# Binder substitutions on the surface around a target histidine

The most distinctive residue of this site is a histidine on the target, an aromatic side chain that can both pack and hydrogen bond. Beside it is a phenylalanine, and charged residues of both signs lie further out. The target is an aminotransferase class V-fold PLP-dependent enzyme from an Actinomycetes bacterium, and the sequence shown may be one domain of it. The binder is a small helical protein. Structures and outcomes alike are computed by a structural model: they are likely, but no experiment has verified them.

Target sequence: MGPRRPRFFIAQGGIEVIAEVGVQRIRERQWELQDRVFEHADRLGLDVRTPPERRARGGVVNVRVGPEAERICHALLTRDVCTDFRGDGLRISPHFFTDEDDVDRCFAELGRLV

Starting binder sequence: DELERLIRKFAEGKSKDDLIRILVEEGSKVLKPRQLAISEHAARRAIAKHPGKSLRELVLEFAVMLADTEAQARRDAAADQ

Predicted structure:
């Protein structure tokens, strides 16, 4: 019971963190930020490979940016926009954003690069 | 309730810098260097942008981030098979 529980501090003291209510609120907030990511990607005409349904989503939103994804990811980081990449897609994670302003800023910078 | 008490006890006497150090140490056991660097950067940014967040809140958020990042890394490895 409780697979994929946060294990951040297990090695530090053998504590397995089980905070179902707190985790649920974090998940709901992440979904709100992901919704905003979908809206921006649509505005820019970018293909989003992640299913739009919240429950079908993984931990990231995968936005296709083309063969220069690594260069774009690096360029974003120089502007303090934290993303990841794999193949021709950027991985945009709500863990890298703390509010809607971060999402908006990410896509303002990305729009200059695509 | 019991979990909240354990989290508070774990966080007792630690600073936000200590949490970053712990995140990096534990993350290095399960993440590739690039993923770890990204996670550390995100954690430091969260602290800087929201200085009023409690250590307890940060412990939870960082634990979820590490778990999600590890899960994604496992999915990536499986897909590369």
């Amino acid at each position: 019971m409780g697979p994929r529980r946060p294990r951040f501090f297990i090695a530090q003291g053998g504590i397995e963190v089980i905070a179902e209510v707190g985790v649920q609120r974090i998940r709901e907030r992440q979904w709100e930020l992901q919704d905003r990511v979908f809206e921006h990607a649509d505005r820019l005409g970018l293909d989003v490979r992640t299913p739009p349904e919240r429950r079908a989503r993984g931990g990231v939103v995968n936005v296709r940016v083309g063969p220069e994804a690594e260069r774009i990811c690096h360029a974003l980081l120089t502007r303090d926009v934290c993303t990841d990449f794999r193949g021709d897609g950027l991985r945009i994670s709500p863990h890298f954003f703390t509010d809607e302003d971060d999402v908006d800023r990410c896509f303002a910078e990305l729009g200059r690069l695509v | 309730d019991e979990l909240e008490r354990l989290i508070r006890k774990f966080a007792e006497g630690k600073s936000k810098d200590d949490l970053i150090r712990i995140l990096v140490e534990e993350g290095s056991k399960v993440l590739k260097p690039r993923q770890l660097a990204i996670s550390e950067h995100a954690a430091r940014r969260a602290i800087a942008k929201h200085p009023g967040k409690s250590l307890r809140e940060l412990v939870l958020e960082f634990a979820v981030m590490l778990a999600d990042t590890e899960a994604q890394a496992r999915r990536d490895a499986a897909a590369d098979q």

The histidine is the target's His95, and the phenylalanine is Phe96. In the starting complex, binder helix 4 lies against His95, helix 3 reaches Phe96 and the acidic Asp80, Asp84 and Asp102, and helix 1 meets the target helix that carries Ile18. The starting binder is the first working design, and each variant is compared with the working design of its moment.

## Helices 3 and 4 at His95 and Phe96

The first variant combines isoleucine 38 to leucine, in helix 3, with valine 64 to methionine, in helix 4. Its predicted affinity goes down, and the working design stays as it is. Before the change, Ile38 packs against the target's Cys82, Asp84 and Phe96, while Val64 packs against Ile26 and His95. The model places neither new side chain with confidence, so the contacts do not explain the loss or divide it between the two substitutions.

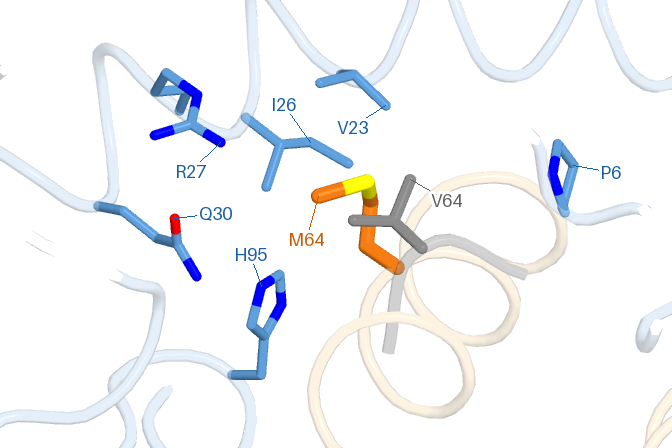
Valine 64 to methionine, with the old side chain in gray, the new one in orange and target residues including Ile26 and His95 in blue. Dashes in these pictures mark polar contacts in a single prediction; the discussion ignores those that don't recur across predictions.

The next variant carries lysine 9 to glutamate, in helix 1, and threonine 69 to phenylalanine, in helix 4. Upon these substitutions, the complex is predicted to form more readily, and the variant becomes the working design. Position 69 goes from no steady contact to packing against the target's Ser93, His95 and Phe96. Position 9 has no steady contact before or after. The added aromatic surface probably helps, although the pair does not isolate it.

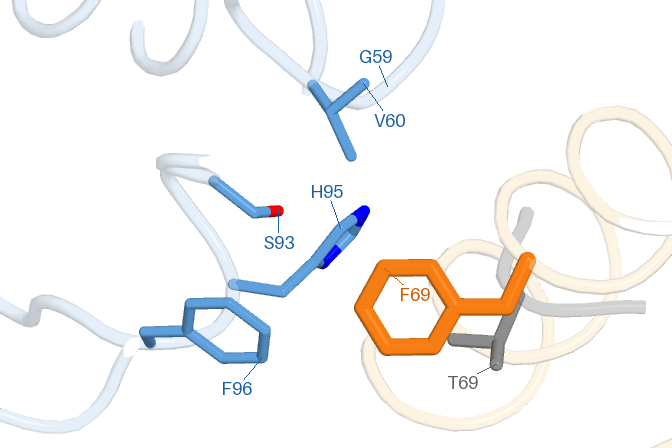
Threonine 69 to phenylalanine, near the target's Val60, Ser93, His95 and Phe96.

## Helix 4 beside Glu16

Glutamate 70 to arginine is a single substitution in helix 4. The model says that it strengthens the interface, and it is carried forward. Glu70 has no steady contact, whereas Arg70 forms a salt bridge with the target's Glu16. The likely reason is charge, since a basic side chain now faces an acidic one. The pose also shifts: in helix 1, Leu3 gains packing against the target's Val21 and Arg25, and Phe10 exchanges Gln12 for Ile18. Some of the gain may come from that movement.

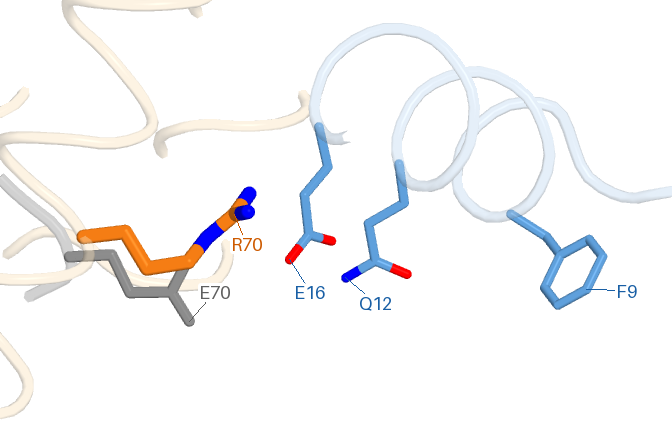
Glutamate 70 to arginine, near the target's Phe9, Gln12 and Glu16.

## The strand edge and the Phe96 surface

Lysine 29 to serine, in helix 2, is paired with isoleucine 38 to methionine. This variant should bind the target less tightly than the working design, which is kept. In the current pose Ile38 packs against the target's Asp84 and Phe96. Met38 keeps Phe96 and adds Cys82 and Thr83, but it leaves Asp84. Elsewhere, Arg34 loses a hydrogen bond to the backbone of the target's Phe85. Position 29 has no steady contact in either form. The lost contacts may outweigh the new ones, but the pair leaves this open.

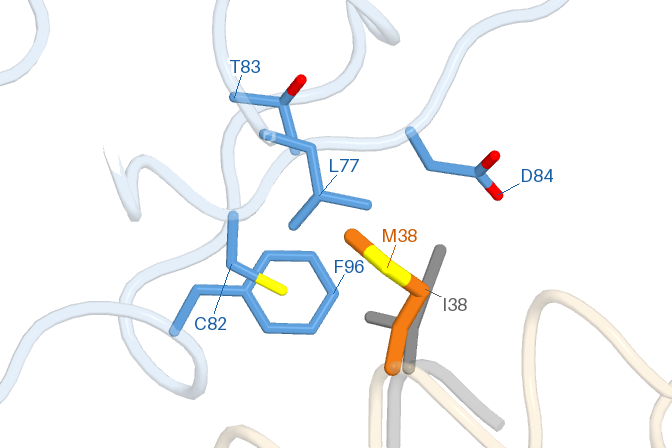
Isoleucine 38 to methionine, near the target's Cys82, Thr83, Asp84 and Phe96.

Leucine 3 to methionine and phenylalanine 69 to valine come together next. Predicted affinity goes down by a large margin, and the working design stands. Met3 keeps the packing of Leu3 against the target's Val21, Gly22 and Arg25. Val69, in contrast, has no steady contact where Phe69 packs against Val60, Ser93, His95 and Phe96. Valine is smaller and not aromatic, which plausibly accounts for much of the loss, though the substitutions are not separated.

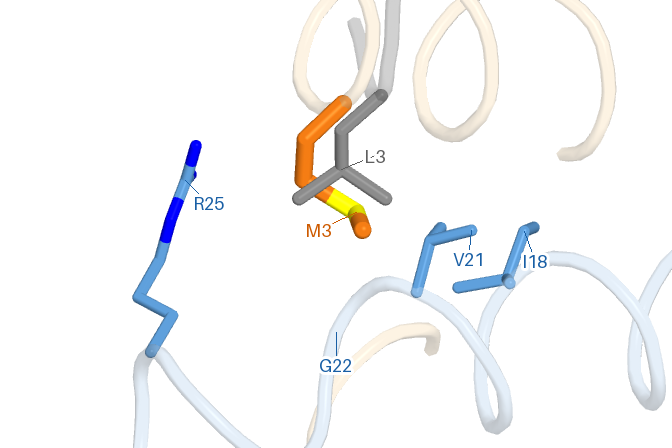
Leucine 3 to methionine, near the target's Ile18, Val21, Gly22 and Arg25.

The following variant has lysine 29 to leucine and isoleucine 38 to histidine. Upon these substitutions, the complex is expected to form far less readily, and the variant is set aside. His38 packs against the target's Leu77 and makes a hydrogen bond to the backbone of Thr83, but the packing against Asp84 and Phe96 is gone. Phe69 also loses its contact with His95. Position 29 again touches nothing steadily. A polar ring is probably a poor substitute for a nonpolar side chain beside Phe96.

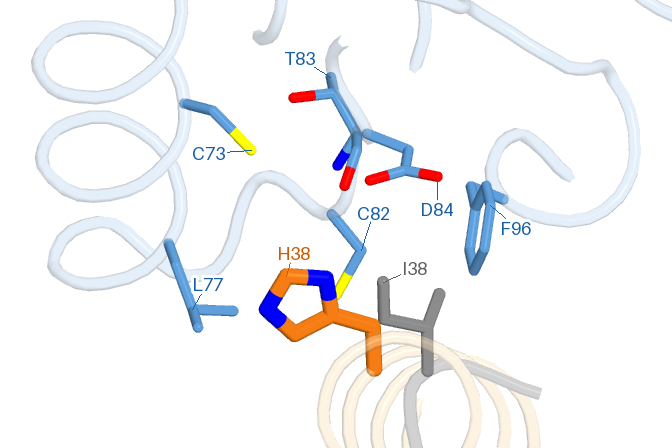
Isoleucine 38 to histidine, near the target's Leu77, Thr83, Asp84 and Phe96.

Histidine 41 to arginine, also in helix 3, is tested alone. The model says that it weakens the interface greatly, so His41 stays. The local contacts suggest the opposite: His41 packs against the target's Cys82, while Arg41 keeps that contact, packs against Leu77, hydrogen bonds to the backbone of Leu77 and forms a salt bridge with Asp80. Elsewhere, Asp68 loses packing against His95 and Ile38 loses Asp84. These contacts do not clearly explain so large a drop.

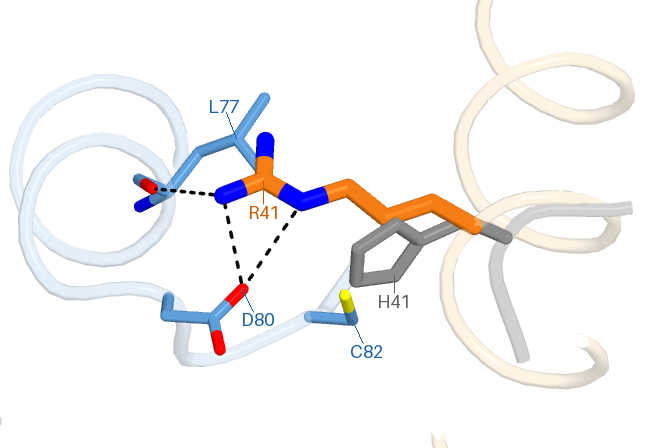
Histidine 41 to arginine, near the target's Leu77, Asp80 and Cys82.

## Helix 4 from His95 to the arginines

Phenylalanine 69 to valine returns, now with aspartate 76 to glutamine nearer the end of helix 4. The variant should bind the target much less tightly than the working design, which is unchanged. Val69 only grazes the target's His95. Asp76 starts with salt bridges to the target's Arg86 and Arg91 and a hydrogen bond from its own backbone to Arg86; Gln76 keeps only slight contact with both arginines. Glutamine has no charge with which to form a salt bridge, a likely cost, but the loss belongs to the pair.

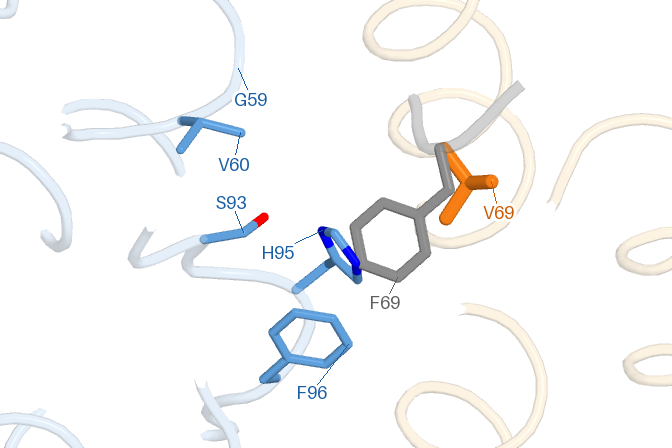
Phenylalanine 69 to valine, near the target's Val60, Ser93, His95 and Phe96.

Leucine 3 to asparagine and aspartate 68 to proline are combined in the next variant. Predicted affinity falls steeply, and neither substitution is kept. Leu3 packs against the target's Val21, Gly22 and Arg25, while Asp68, in helix 4, packs against Gly59 and His95 and hydrogen bonds to His95. Neither replacement is placed with confidence, so their contacts cannot be read. Proline tends to disrupt helices, which may contribute, but the two effects cannot be separated.

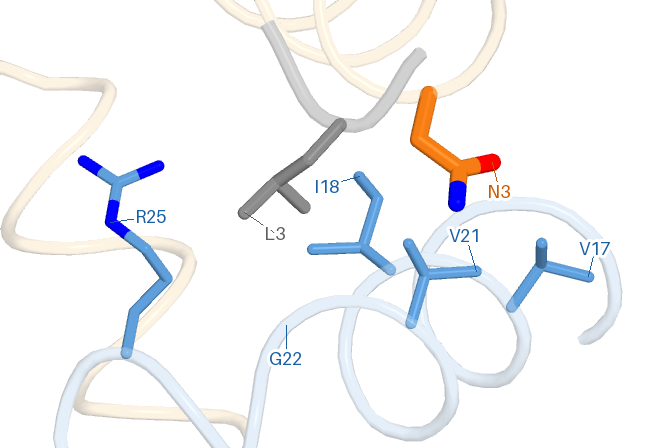
Leucine 3 to asparagine, with the variant laid onto the earlier design's pose, near the target's Ile18, Val21, Gly22 and Arg25.

## Helix 1 at Ile18 and Arg25

Isoleucine 7 to valine is a single substitution in helix 1. Upon it, the complex is predicted to form about as readily as before, and the working design keeps Ile7. Ile7 packs against the target's Ile18, and Val7 touches it only lightly. Valine is still nonpolar, which may be enough at this position.

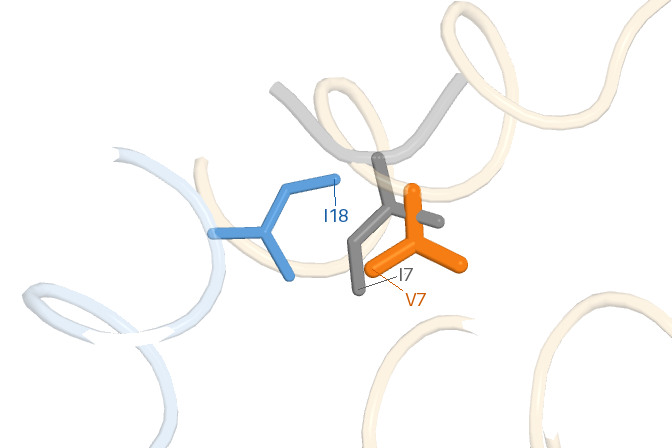
Isoleucine 7 to valine, near the target's Ile18.

Glutamate 4 to aspartate, again in helix 1, is also tested alone. The model says that it leaves the interface about as strong as before, and it is not carried forward. Both side chains form a salt bridge with the target's Arg25. The preserved negative charge probably explains the small effect.

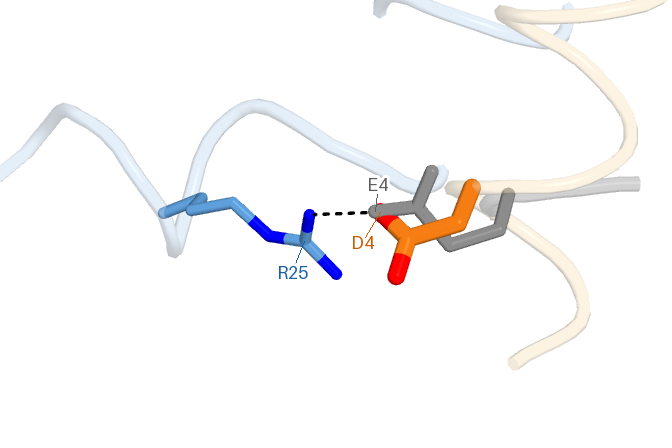
Glutamate 4 to aspartate, near the target's Arg25.

The same glutamate 4 to aspartate substitution now joins serine 39 to leucine, in helix 3. This variant should bind the target more tightly than the working design, and both substitutions are carried forward. Asp4 keeps the salt bridge with the target's Arg25, and Leu3 gains packing against Ile18, while Lys49 loses its salt bridge with Asp99. Since aspartate 4 alone changes little, the gain appears to depend on Leu39, by itself or together with Asp4. Leu39 has no steady target contact, so its contribution is not explained by direct packing.

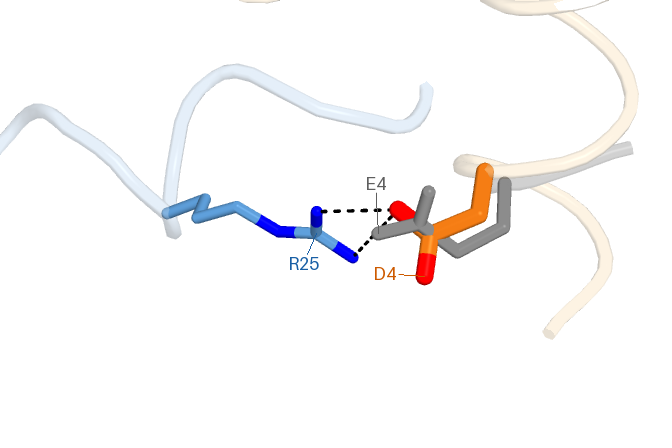
Glutamate 4 to aspartate in the variant that also carries leucine 39, near the target's Arg25.

## The rim and the packed surface together

Aspartate 1 to tryptophan, at the binder's start, is paired with isoleucine 38 to threonine. Predicted affinity goes down, and the working design is retained. Asp1 forms a salt bridge with the target's Arg25, whereas Trp1 has no steady contact. Thr38 still packs against Phe96 but loses Asp84. Lost charge pairing and reduced nonpolar surface could both matter, and the pair does not distinguish them.

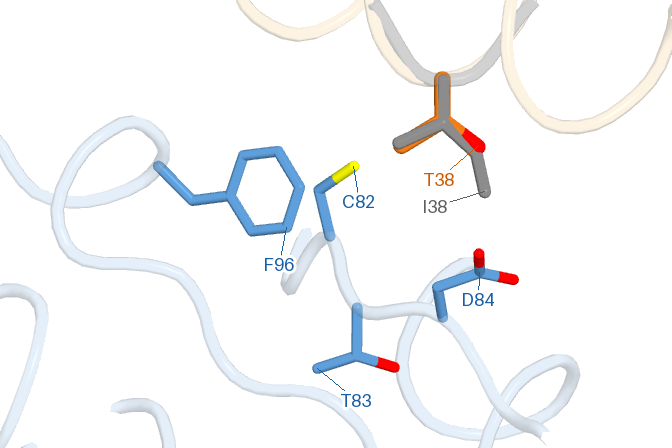
Isoleucine 38 to threonine, near the target's Cys82, Thr83, Asp84 and Phe96.

Glutamate 26 to glutamine, in helix 2, accompanies leucine 60 to isoleucine, in helix 4. Upon these substitutions, the complex is predicted to form less readily, and the variant is not adopted. Glu26 lies near the target's Glu16, a like charge that glutamine removes, yet no overall gain follows. Ile60 keeps packing against Gly22 but loses Arg25 and Ile26. That lost packing is a plausible cost, though not an isolated one.

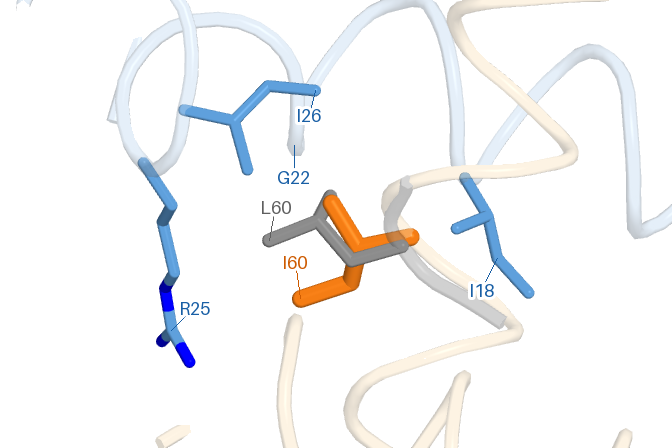
Leucine 60 to isoleucine, near the target's Ile18, Gly22, Arg25 and Ile26.

Aspartate 4 to tyrosine is a single substitution. The model says that it weakens the interface, and Asp4 remains. The salt bridge with the target's Arg25 gives way to a hydrogen bond with the same residue. The loss of negative charge beside a basic side chain is the likely reason.

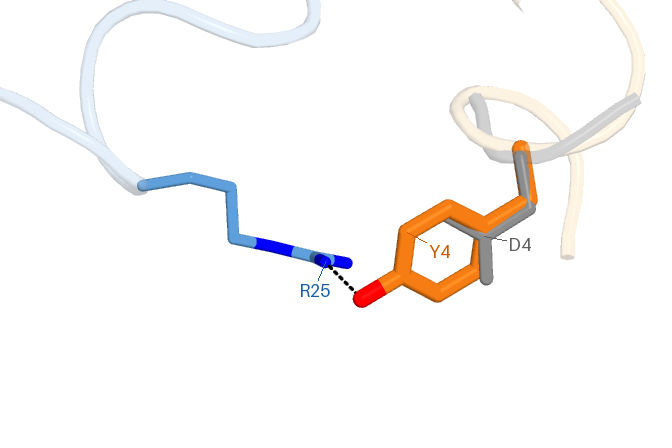
Aspartate 4 to tyrosine, near the target's Arg25.

Valine 59 to alanine and methionine 65 to arginine, both in helix 4, form the next variant. It should bind the target much less tightly than the working design, which is kept. Val59 packs against the target's Ile18, and the smaller Ala59 has no steady contact. Arg65 still packs against His95 and adds a hydrogen bond to its backbone. The contact lost at position 59 may contribute, but it does not clearly account for the size of the drop.

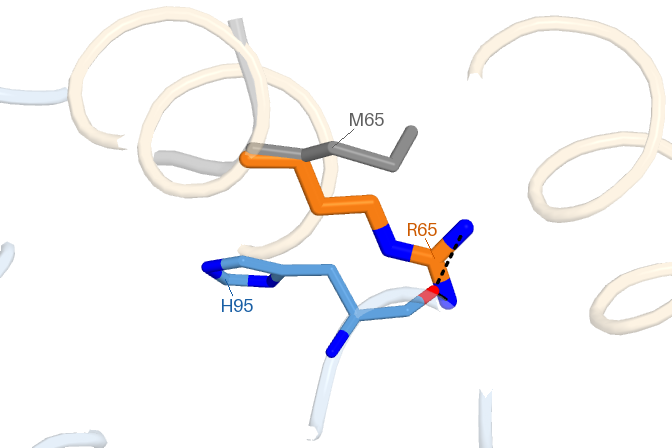
Methionine 65 to arginine, near the target's His95.

Isoleucine 7 to valine is then combined with isoleucine 38 to leucine. Predicted affinity stays about flat, and the working design is unchanged. Val7 still packs against the target's Ile18, and Leu38 still packs against Asp84 and Phe96, although Leu3 loses Ile18. Both replacements remain nonpolar, which probably explains why so little changes.

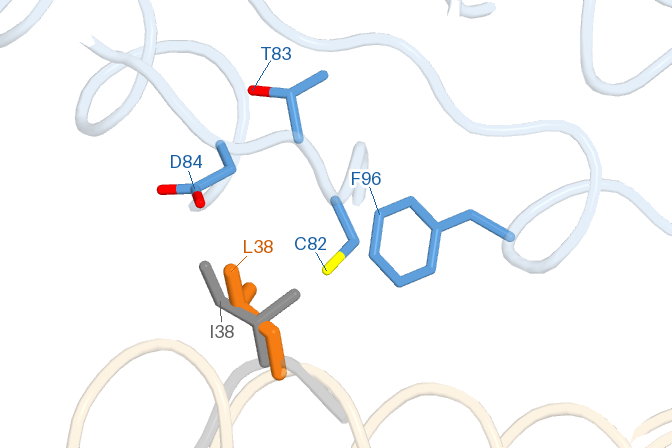
Isoleucine 38 to leucine, near the target's Cys82, Thr83, Asp84 and Phe96.

## The best design and what the site favors

The overall best is the variant that added aspartate 4 and leucine 39 to glutamate 9, phenylalanine 69 and arginine 70. It is predicted to bind far better than the starting binder.

Final binder sequence: DELDRLIREFAEGKSKDDLIRILVEEGSKVLKPRQLAILEHAARRAIAKHPGKSLRELVLEFAVMLADFRAQARRDAAADQ

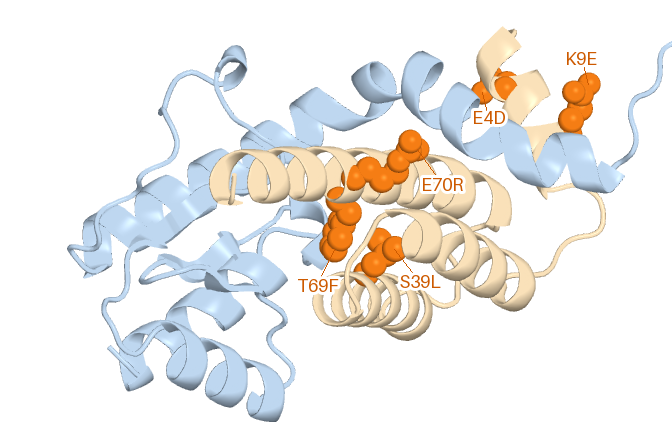
The whole final complex, with the target in pale blue, the binder in pale orange and the side chains that differ from the start as orange spheres.

The predictions favor a nonpolar surface with matched charges around it. At position 69, phenylalanine suits the target's His95 and Phe96; both variants that replace it with valine fall far behind, though each carries a second substitution. At position 38, isoleucine is the safest choice. Leucine is tolerated alongside valine 7, while methionine, histidine and threonine appear only in weaker pairs. Position 7 accepts isoleucine or valine against Ile18. Leu3, Val59 and Leu60 also pack on this side of the target, but their replacements are never tested alone.

Charge should oppose charge. Arginine 70 suits Glu16, and an acid at position 4 suits Arg25, with glutamate and aspartate nearly equivalent and tyrosine worse. Asp1 and Asp76 also pair with target arginines, although their individual value is not isolated. Leucine 39 seems useful without touching the target, for reasons that remain open.

The predictions advise against shrinking the aromatic at 69, placing a polar side chain at 38 or giving up the acid at 4. They also advise against arginine at 41, despite its apparent new contacts: a longer list of contacts does not guarantee a stronger predicted interface.